Antibody Fv variants against a bacterial HicB-like antitoxin

The starting design is an antibody Fv that sits across a strand and an acidic loop of its target, a bacterial HicB-like antitoxin domain-containing protein. All structures here are modeled, so every effect on binding is a prediction rather than a measurement.

Target sequence: MRDLRQYPFEIHPLSDDDGGGYLISFPDFSECISDGETVEEAIQNGQDALAETIAALESIGQPVPEPGSGGDYSGKFIQRVPKSLHARLAARAKQEGVSMNSLVISFLSESLGKRETA

Starting design: VH: EVQLVESGGGLVKPGGSLRLSCAASGFFFAIHAMHWVRQTPEKRLEWVATIKLFGGKKYFPDSVKGRFTISRDNAKNSLYLQMNSLRAEDTAVYYCARGGYTRDEFLFWVMDVWGQGTTVTVSS VL: DIVMTQTPLSLSVTPGQPASISCKSSQRLLSSKGDNRLNWYLQKPGQSPQLLIYYASNRDSGVPDRFSGSGSGTDFTLKISRVEAEDVGVYYCMQGLQTPLTFGGGTKVEIK

A model of the two together, with the target as the first chain:
């Protein structure tokens, strides 16, 4: 059995707009959060939420993230673009003989690289 | 497959009490704030109570404060509303509702799933 | 308490035509995070309310893109670009900025 105390967590205060108190989240899991009116209460409720999340994953045979694995990005997102930009991307992808997805990845990688060196 | 099912409504005399239940299924109940909202015979929607995750802070409008109590049992995926000192103006259909959640944001006050409702009638 | 005022009280729409519903709050609904805490719900005949739009302009999952929300501060609008028979019901706005949470009085939408 895993030692639940080995999972890192993050705590921050909640504004009154969000109900006040403190939020606890466990970055190794996609949906493991809780709250409390004090930091101590948030930690206690967070440990309960963590135990329940692990039990739920085990009950359906899904892998349980290891402590410190971090919040993994899926590598997938959806972006809405103007129709004219979409058409330009499609035309350019055809010109270069690559998928539109591959072209977009190339452009994003190039742009990120330029900003890192600039 | 996400479901909320209310029960416990009925006819009660002024000054009486009722306990409403809401059974949740198809989602991880413990990470959602839960709400009660009522709809009057005039079709007005009125917020009645909120309970935070794991039974933390509870919220009530002045109209029911001190008369109504909200609780939850995460092991049973159940939400409860204890209504005491009932008045004629408490006559309504009572809905339980789930507070929203996204990976990056709490949506406590956004009621993203509603039950079918249970009717409470307070009459002499 | 924040008072929510909806207009019109009812709306009769020819199928395929647009509809527009106004919701005004007695004070600004802008949160400390910059979100406008205004939500829209639809109650179809014989059903419970269902979420359409949260934070003024975000469609809930599965809500058709003919529904759109806009506005900020105290003035908010729900638009249906082409009303369909399944859109009949009562539309409610709700502020989720502060307790007590308060709803508008509702706008009934009917097909003519």
């Amino acid at each position: 059995m895993r030692d639940l105390r080995q999972y890192p967590f993050e705590i921050h205060p909640l504004s009154d707009d969000d109900g006040g108190g403190y939020l606890i989240s466990f970055p190794d899991f996609s949906e493991c959060i809780s709250d409390g009116e004090t930091v101590e209460e948030a930690i206690q409720n967070g440990q309960d939420a963590l135990a329940e999340t692990i039990a739920a994953l085990e009950s359906i045979g899904q892998p349980v993230p290891e402590p410190g694995s971090g919040g993994d990005y899926s590598g997938k997102f959806i972006q809405r673009v103007p129709k004219s930009l979409h058409a330009r991307l499609a035309a350019r992808a055809k010109q270069e003989g690559v998928s539109m997805n591959s072209l977009v990845i190339s452009f994003l990688s190039e742009s990120l690289g330029k900003r890192e060196t600039a | 497959e996400v479901q909320l099912v209310e029960s416990g409504g009925g006819l009660v005399k002024p000054g009486g009490s009722l306990r409403l239940s809401c059974a949740a299924s198809g989602f991880f109940f413990a990470i959602h704030a839960m709400h009660w909202v009522r709809q009057t015979p005039e079709k007005r929607l009125e917020w009645v109570a909120t309970i935070k995750l794991f039974g933390g802070k509870k919220y009530f409008p002045d109209s029911v404060k001190g008369r109504f109590t909200i609780s939850r049992d995460n092991a049973k995926n159940s939400l409860y509303l204890q209504m005491n000192s009932l008045r004629a103006e408490d006559t309504a259909v009572y809905y339980c509702a789930r507070g929203g959640y996204t990976r990056d944001e709490f949506l406590f006050w956004v009621m993203d799933v509603w039950g079918q409702g249970t009717t409470v009638t307070v009459s002499s | 308490d924040i008072v929510m005022t909806q207009t019109p009280l009812s709306l009769s729409v020819t199928p395929g035509q647009p509809a527009s519903i106004s919701c005004k709050s007695s004070q600004r609904l802008l949160s400390s995070k910059g979100d406008n805490r205004l939500n829209w719900y639809l109650q179809k005949p014989g059903q419970s309310p269902q979420l359409l739009i949260y934070y003024a302009s975000n469609r809930d999952s599965g809500v058709p893109d003919r529904f759109s929300g806009s506005g900020s501060g105290t003035d908010f609008t729900l638009k249906i670009s082409r009303v369909e028979a399944e859109d009949v019901g009562v539309y409610y706005c709700m502020q989720g900025l502060q307790t007590p949470l308060t709803f508008g009085g509702g706008t009934k939408v009917e097909i003519k």

Numbering runs sequentially along each chain. Heavy-chain CDR-H2 lies against the target strand from Ile33 to Gly36, with heavy-chain Phe54 reaching a neighboring helix. CDR-H3 covers target Leu14, Leu23 and Ile33, while light-chain CDR-L1 meets the target loop at Asp17 and Asp18. Each variant is made from the template, the best design so far.

Variant 1. Heavy-chain Leu53→Met, in CDR-H2, scores level with the template, which stays unchanged. Leucine rests against target Ile33, Ser34 and Asp35, whereas the more flexible methionine keeps only Asp35. The narrower contact carries no evident cost.

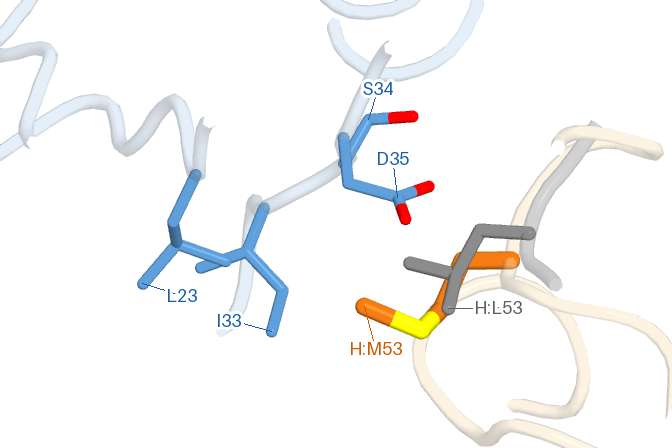
Heavy-chain Leu53→Met near target Ile33, Ser34 and Asp35, with the old side chain gray, the new one orange and target residues blue. In every panel, a dashed line is a polar contact in that particular model; some don't hold up in repeat predictions, and the text doesn't count them.

Variant 2. Heavy-chain Lys52→Thr, in CDR-H2, is predicted to weaken binding. Lysine forms salt bridges with target Asp35 and Glu37 and hydrogen-bonds to the target backbone at Gly19 and Gly20. The variant cannot be placed reliably, but short, neutral threonine probably cannot replace those links.

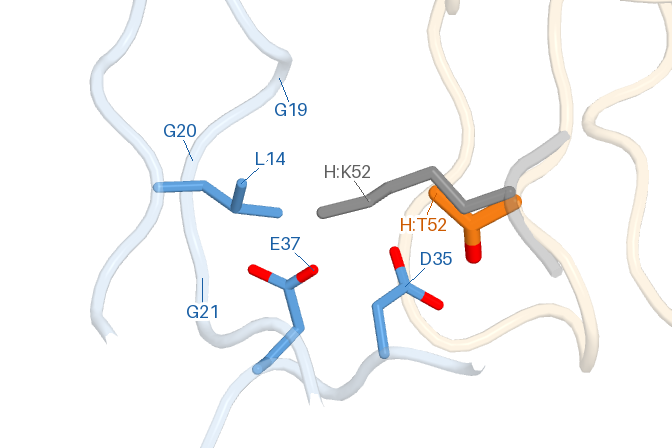
Heavy-chain Lys52→Thr, laid onto the earlier pose, near target Gly19, Gly20, Asp35 and Glu37.

Variant 3. Light-chain Ser31→Thr in CDR-L1 and Gly96→Ile in CDR-L3 together score below the template. The serine lies against target Asp17, which the glycine only grazes. Branched replacements may crowd that aspartate, though the variant's pose is uncertain and neither substitution is tested alone.

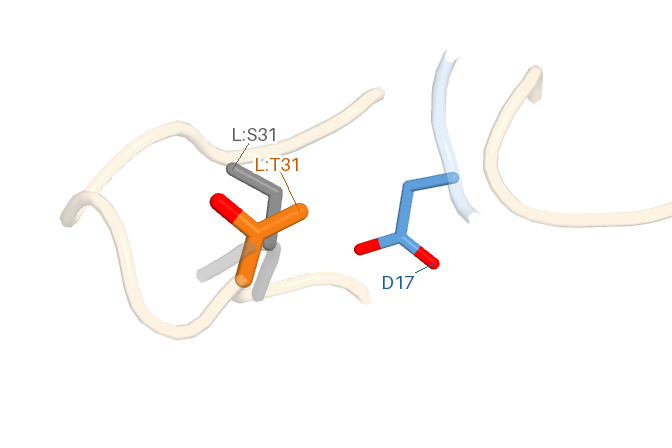
Light-chain Ser31→Thr beside target Asp17.

Variant 4. Heavy-chain Gly55→Ser, in CDR-H2, is predicted to strengthen binding and enters the template. Glycine makes no lasting contact. Serine hydrogen-bonds to target Asp35 through both backbone and hydroxyl and nestles against target Gly36, while heavy-chain Phe54 gains a backbone hydrogen bond to the same aspartate. These bonds plausibly outweigh the contact lost between heavy-chain Phe106 and target Leu23.

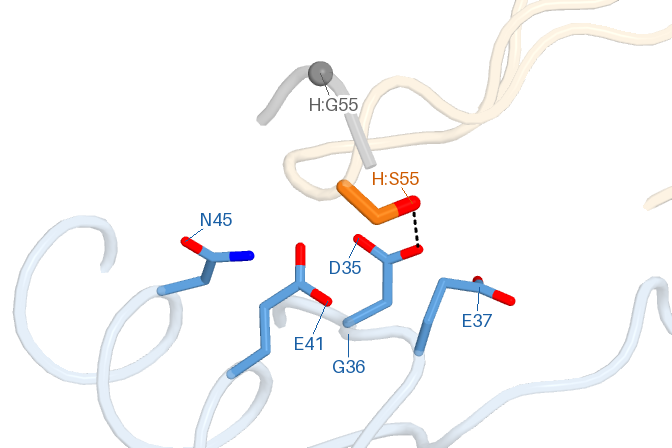
Heavy-chain Gly55→Ser near target Asp35, Gly36 and Glu37.

Variant 5. Heavy-chain Leu53→Pro is predicted to diminish binding. In this template the leucine touches target Ile33, and no dependable pose emerges with proline. Proline lacks a backbone NH and restricts the chain, so it may distort CDR-H2 in a way methionine does not.

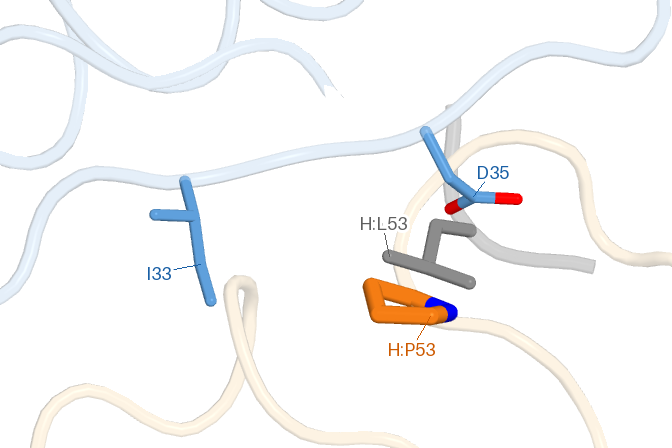
Heavy-chain Leu53→Pro beside target Ile33 and Asp35.

Variant 6. With light-chain Ser32→Ile and Arg37→Tyr, both in CDR-L1, the design scores far below the template. Serine hydrogen-bonds to target Asp17, and arginine bonds to that residue's backbone while forming a salt bridge with target Asp18. The new contacts are uncertain, but trading a small polar side chain and a positive charge for bulky neutral ones probably suits this acidic loop poorly.

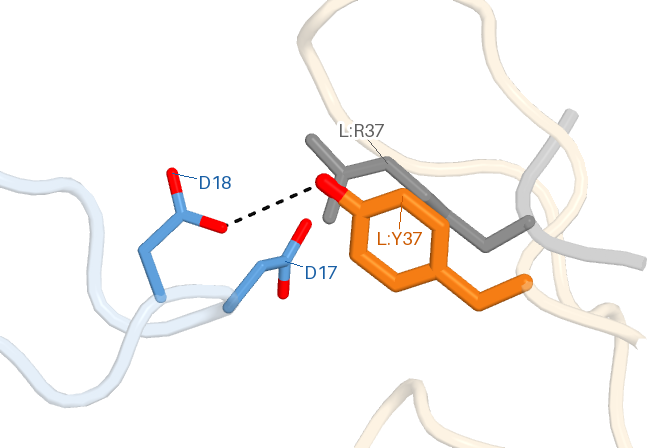
Light-chain Arg37→Tyr near target Asp17 and Asp18.

Variant 7. Light-chain Leu97→Gln, in CDR-L3, leaves predicted binding about the same and is not kept. Glutamine turns a glancing contact with target Asp17 into a hydrogen bond. Heavy-chain Phe106 regains target Leu23, but heavy-chain Phe108 loses target Asp18 and Gly19, so gains and losses may cancel.

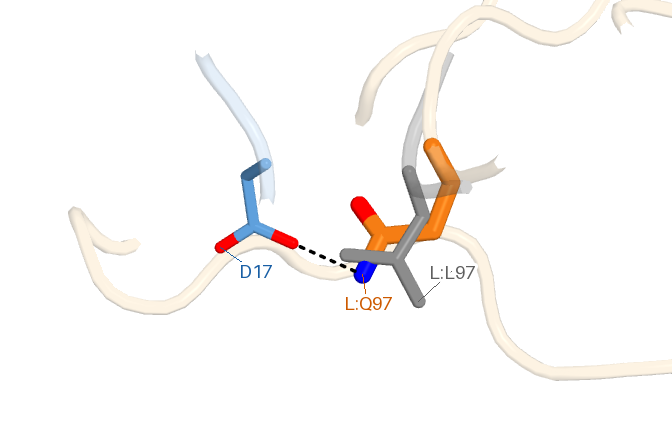
Light-chain Leu97→Gln beside target Asp17.

Variant 8. Pairing heavy-chain Phe108→Tyr, in CDR-H3, with light-chain Ser32→Asn is predicted to weaken binding. The phenylalanine covers target Asp18 and Gly19, and the serine hydrogen-bonds to target Asp17. Either larger replacement could disturb the fit around this loop, but the variant has no trustworthy pose and the effects cannot be separated.

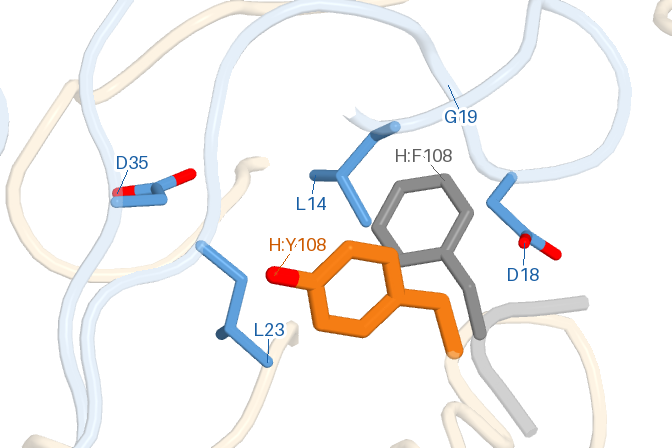
Heavy-chain Phe108→Tyr near target Leu14, Asp18 and Gly19.

Variant 9. Light-chain Arg37→Phe is predicted to diminish binding sharply. Although the variant's placement is unclear, a phenyl ring can supply neither the salt bridge to target Asp18 nor the hydrogen bond to the backbone of target Asp17. Losing this arginine could therefore be enough to explain variant 6 too.

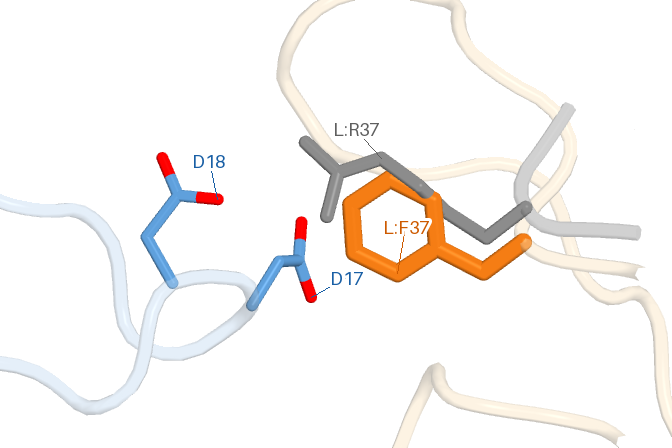
Light-chain Arg37→Phe near target Asp17 and Asp18.

Variant 10. Heavy-chain Phe54→Ala scores far above the template and is carried forward. The ring touches target Ser34 and the target helix at Asn45, Ala49 and Glu52. Alanine keeps only the Asn45 contact and the backbone hydrogen bond to target Asp35, while heavy-chain Phe106 regains target Leu23. The contacts alone do not explain so large a gain; perhaps the ring fits awkwardly between strand and helix.

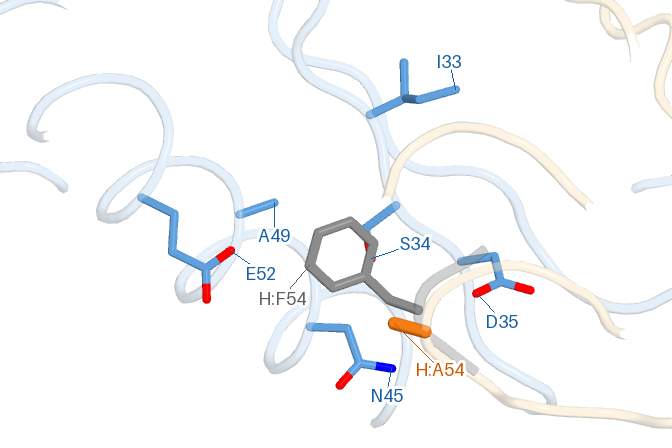
Heavy-chain Phe54→Ala near target Ser34, Asp35, Asn45, Ala49 and Glu52.

Variant 11. Heavy-chain Ser55→Tyr with light-chain Leu97→Tyr is predicted to weaken binding greatly. The heavy-chain tyrosine loses serine's hydrogen bonds and merely brushes target Asp35 and Asn45, while the light-chain tyrosine makes fuller contact with target Asp17. The lost bonds are the likelier cause, given variant 4, though neither substitution is isolated.

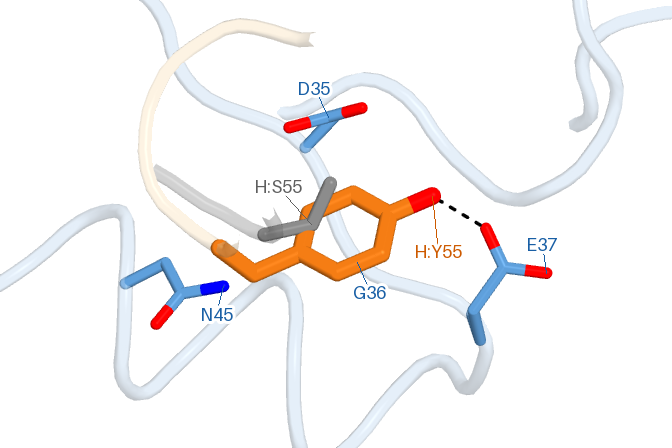
Heavy-chain Ser55→Tyr near target Asp35, Gly36 and Asn45, with the old binder laid onto the new pose.

Variant 12. Heavy-chain Ile31→Ser, in CDR-H1, and heavy-chain Phe108→Leu are together predicted to boost binding, and both join the template. Serine exchanges packing against target Glu31 and Ile33 for a hydrogen bond to the Ile33 backbone. Leucine keeps target Asp18 but releases Gly19. Elsewhere, heavy-chain His32 gains a hydrogen bond to target Glu31 and heavy-chain Phe28 settles against target Thr53 and Leu57, while heavy-chain Lys52 and Lys57 lose salt bridges to target Glu37. CDR-H1 may be seating more closely, but the credit belongs to the pair.

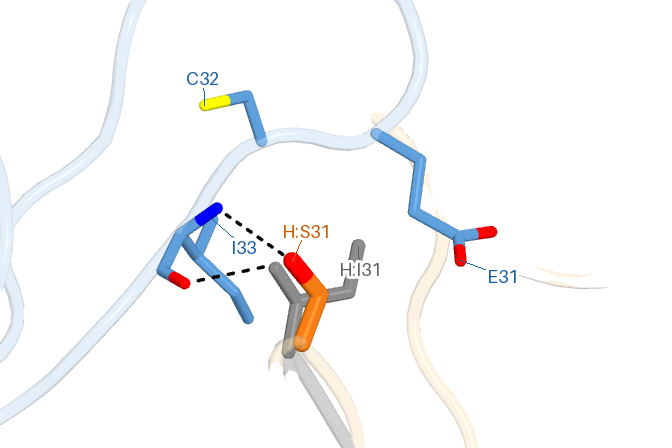
Heavy-chain Ile31→Ser near target Glu31, Cys32 and Ile33, with the old binder laid onto the new pose.

Variant 13. Heavy-chain Leu108→Tyr plus light-chain Ser57→Phe, in CDR-L2, scores below the template. Tyrosine contacts target Leu14 instead of Asp18, and phenylalanine loses serine's faint contact with target Val98. This tyrosine also features in variant 8, which suggests a poor fit, though both cases include another substitution.

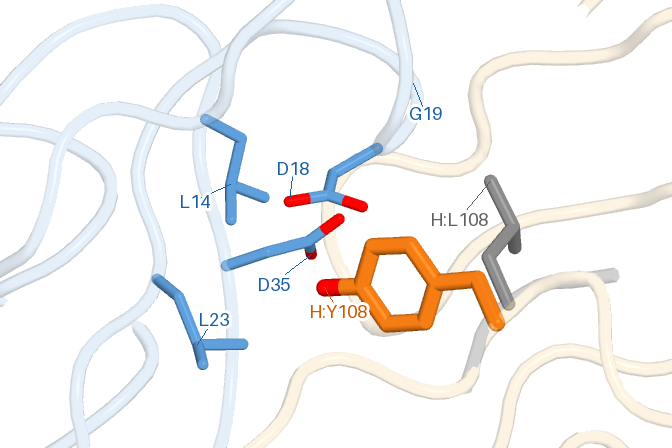
Heavy-chain Leu108→Tyr near target Leu14, Asp18 and Gly19.

Variant 14. Heavy-chain Leu53→Tyr is predicted to diminish binding severely. Tyrosine retains leucine's contacts with target Ile33, Ser34 and Asp35 and adds Leu23. However, heavy-chain Phe106 loses target Ile33 and heavy-chain Leu108 loses target Asp18, suggesting that the large ring displaces CDR-H3.

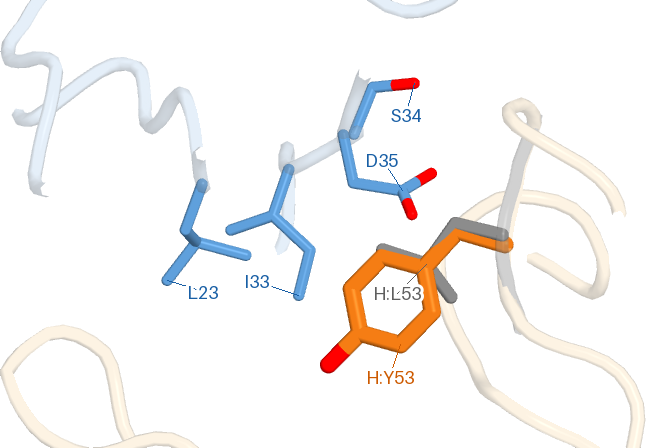
Heavy-chain Leu53→Tyr near target Leu23, Ile33, Ser34 and Asp35.

Variant 15. Heavy-chain Phe106→Tyr, in CDR-H3, scores on a par with the template and is not adopted. Both rings cover target Leu14, Leu23 and Ile33, so the hydroxyl appears tolerated. Heavy-chain Lys52 recovers its salt bridge with target Glu37, while heavy-chain Tyr101 loses contact with target Glu31.

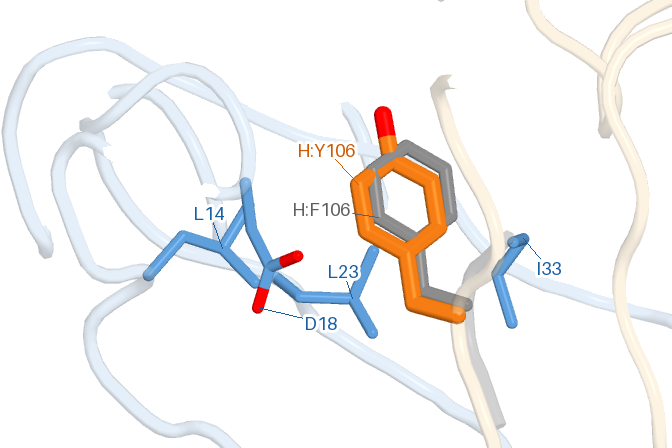
Heavy-chain Phe106→Tyr near target Leu14, Leu23 and Ile33.

The best design overall is variant 12, which scores far above the start and has a confidently modeled interface. It carries heavy-chain Ile31→Ser, Phe54→Ala, Gly55→Ser and Phe108→Leu, with the light chain unchanged.

Final design: VH: EVQLVESGGGLVKPGGSLRLSCAASGFFFASHAMHWVRQTPEKRLEWVATIKLASGKKYFPDSVKGRFTISRDNAKNSLYLQMNSLRAEDTAVYYCARGGYTRDEFLLWVMDVWGQGTTVTVSS VL: DIVMTQTPLSLSVTPGQPASISCKSSQRLLSSKGDNRLNWYLQKPGQSPQLLIYYASNRDSGVPDRFSGSGSGTDFTLKISRVEAEDVGVYYCMQGLQTPLTFGGGTKVEIK

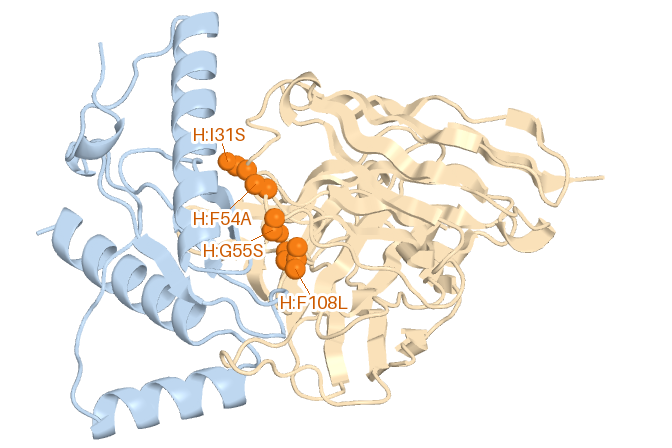
The final complex, with the target pale blue, the binder pale orange and side chains that differ from the start as orange spheres.

Along the target strand, the predictions favor small residues that allow close hydrogen bonding: heavy-chain Ala54 and Ser55 at target Asp35, and possibly heavy-chain Ser31 at target Ile33, though it is tested only alongside heavy-chain Leu108. The hydrophobic patch beside them suits leucine or methionine at heavy-chain position 53 and phenylalanine or tyrosine at heavy-chain position 106.

At the target's acidic residues, the predictions favor long, positive side chains, namely heavy-chain Lys52 for target Asp35 and light-chain Arg37 for target Asp18, with light-chain Ser31 and Ser32 probably best kept around target Asp17. They disfavor removing either charge, putting proline or tyrosine at heavy-chain position 53, or keeping phenylalanine at heavy-chain position 54. On the weaker evidence of paired substitutions, they also argue against tyrosine at heavy-chain positions 55 and 108.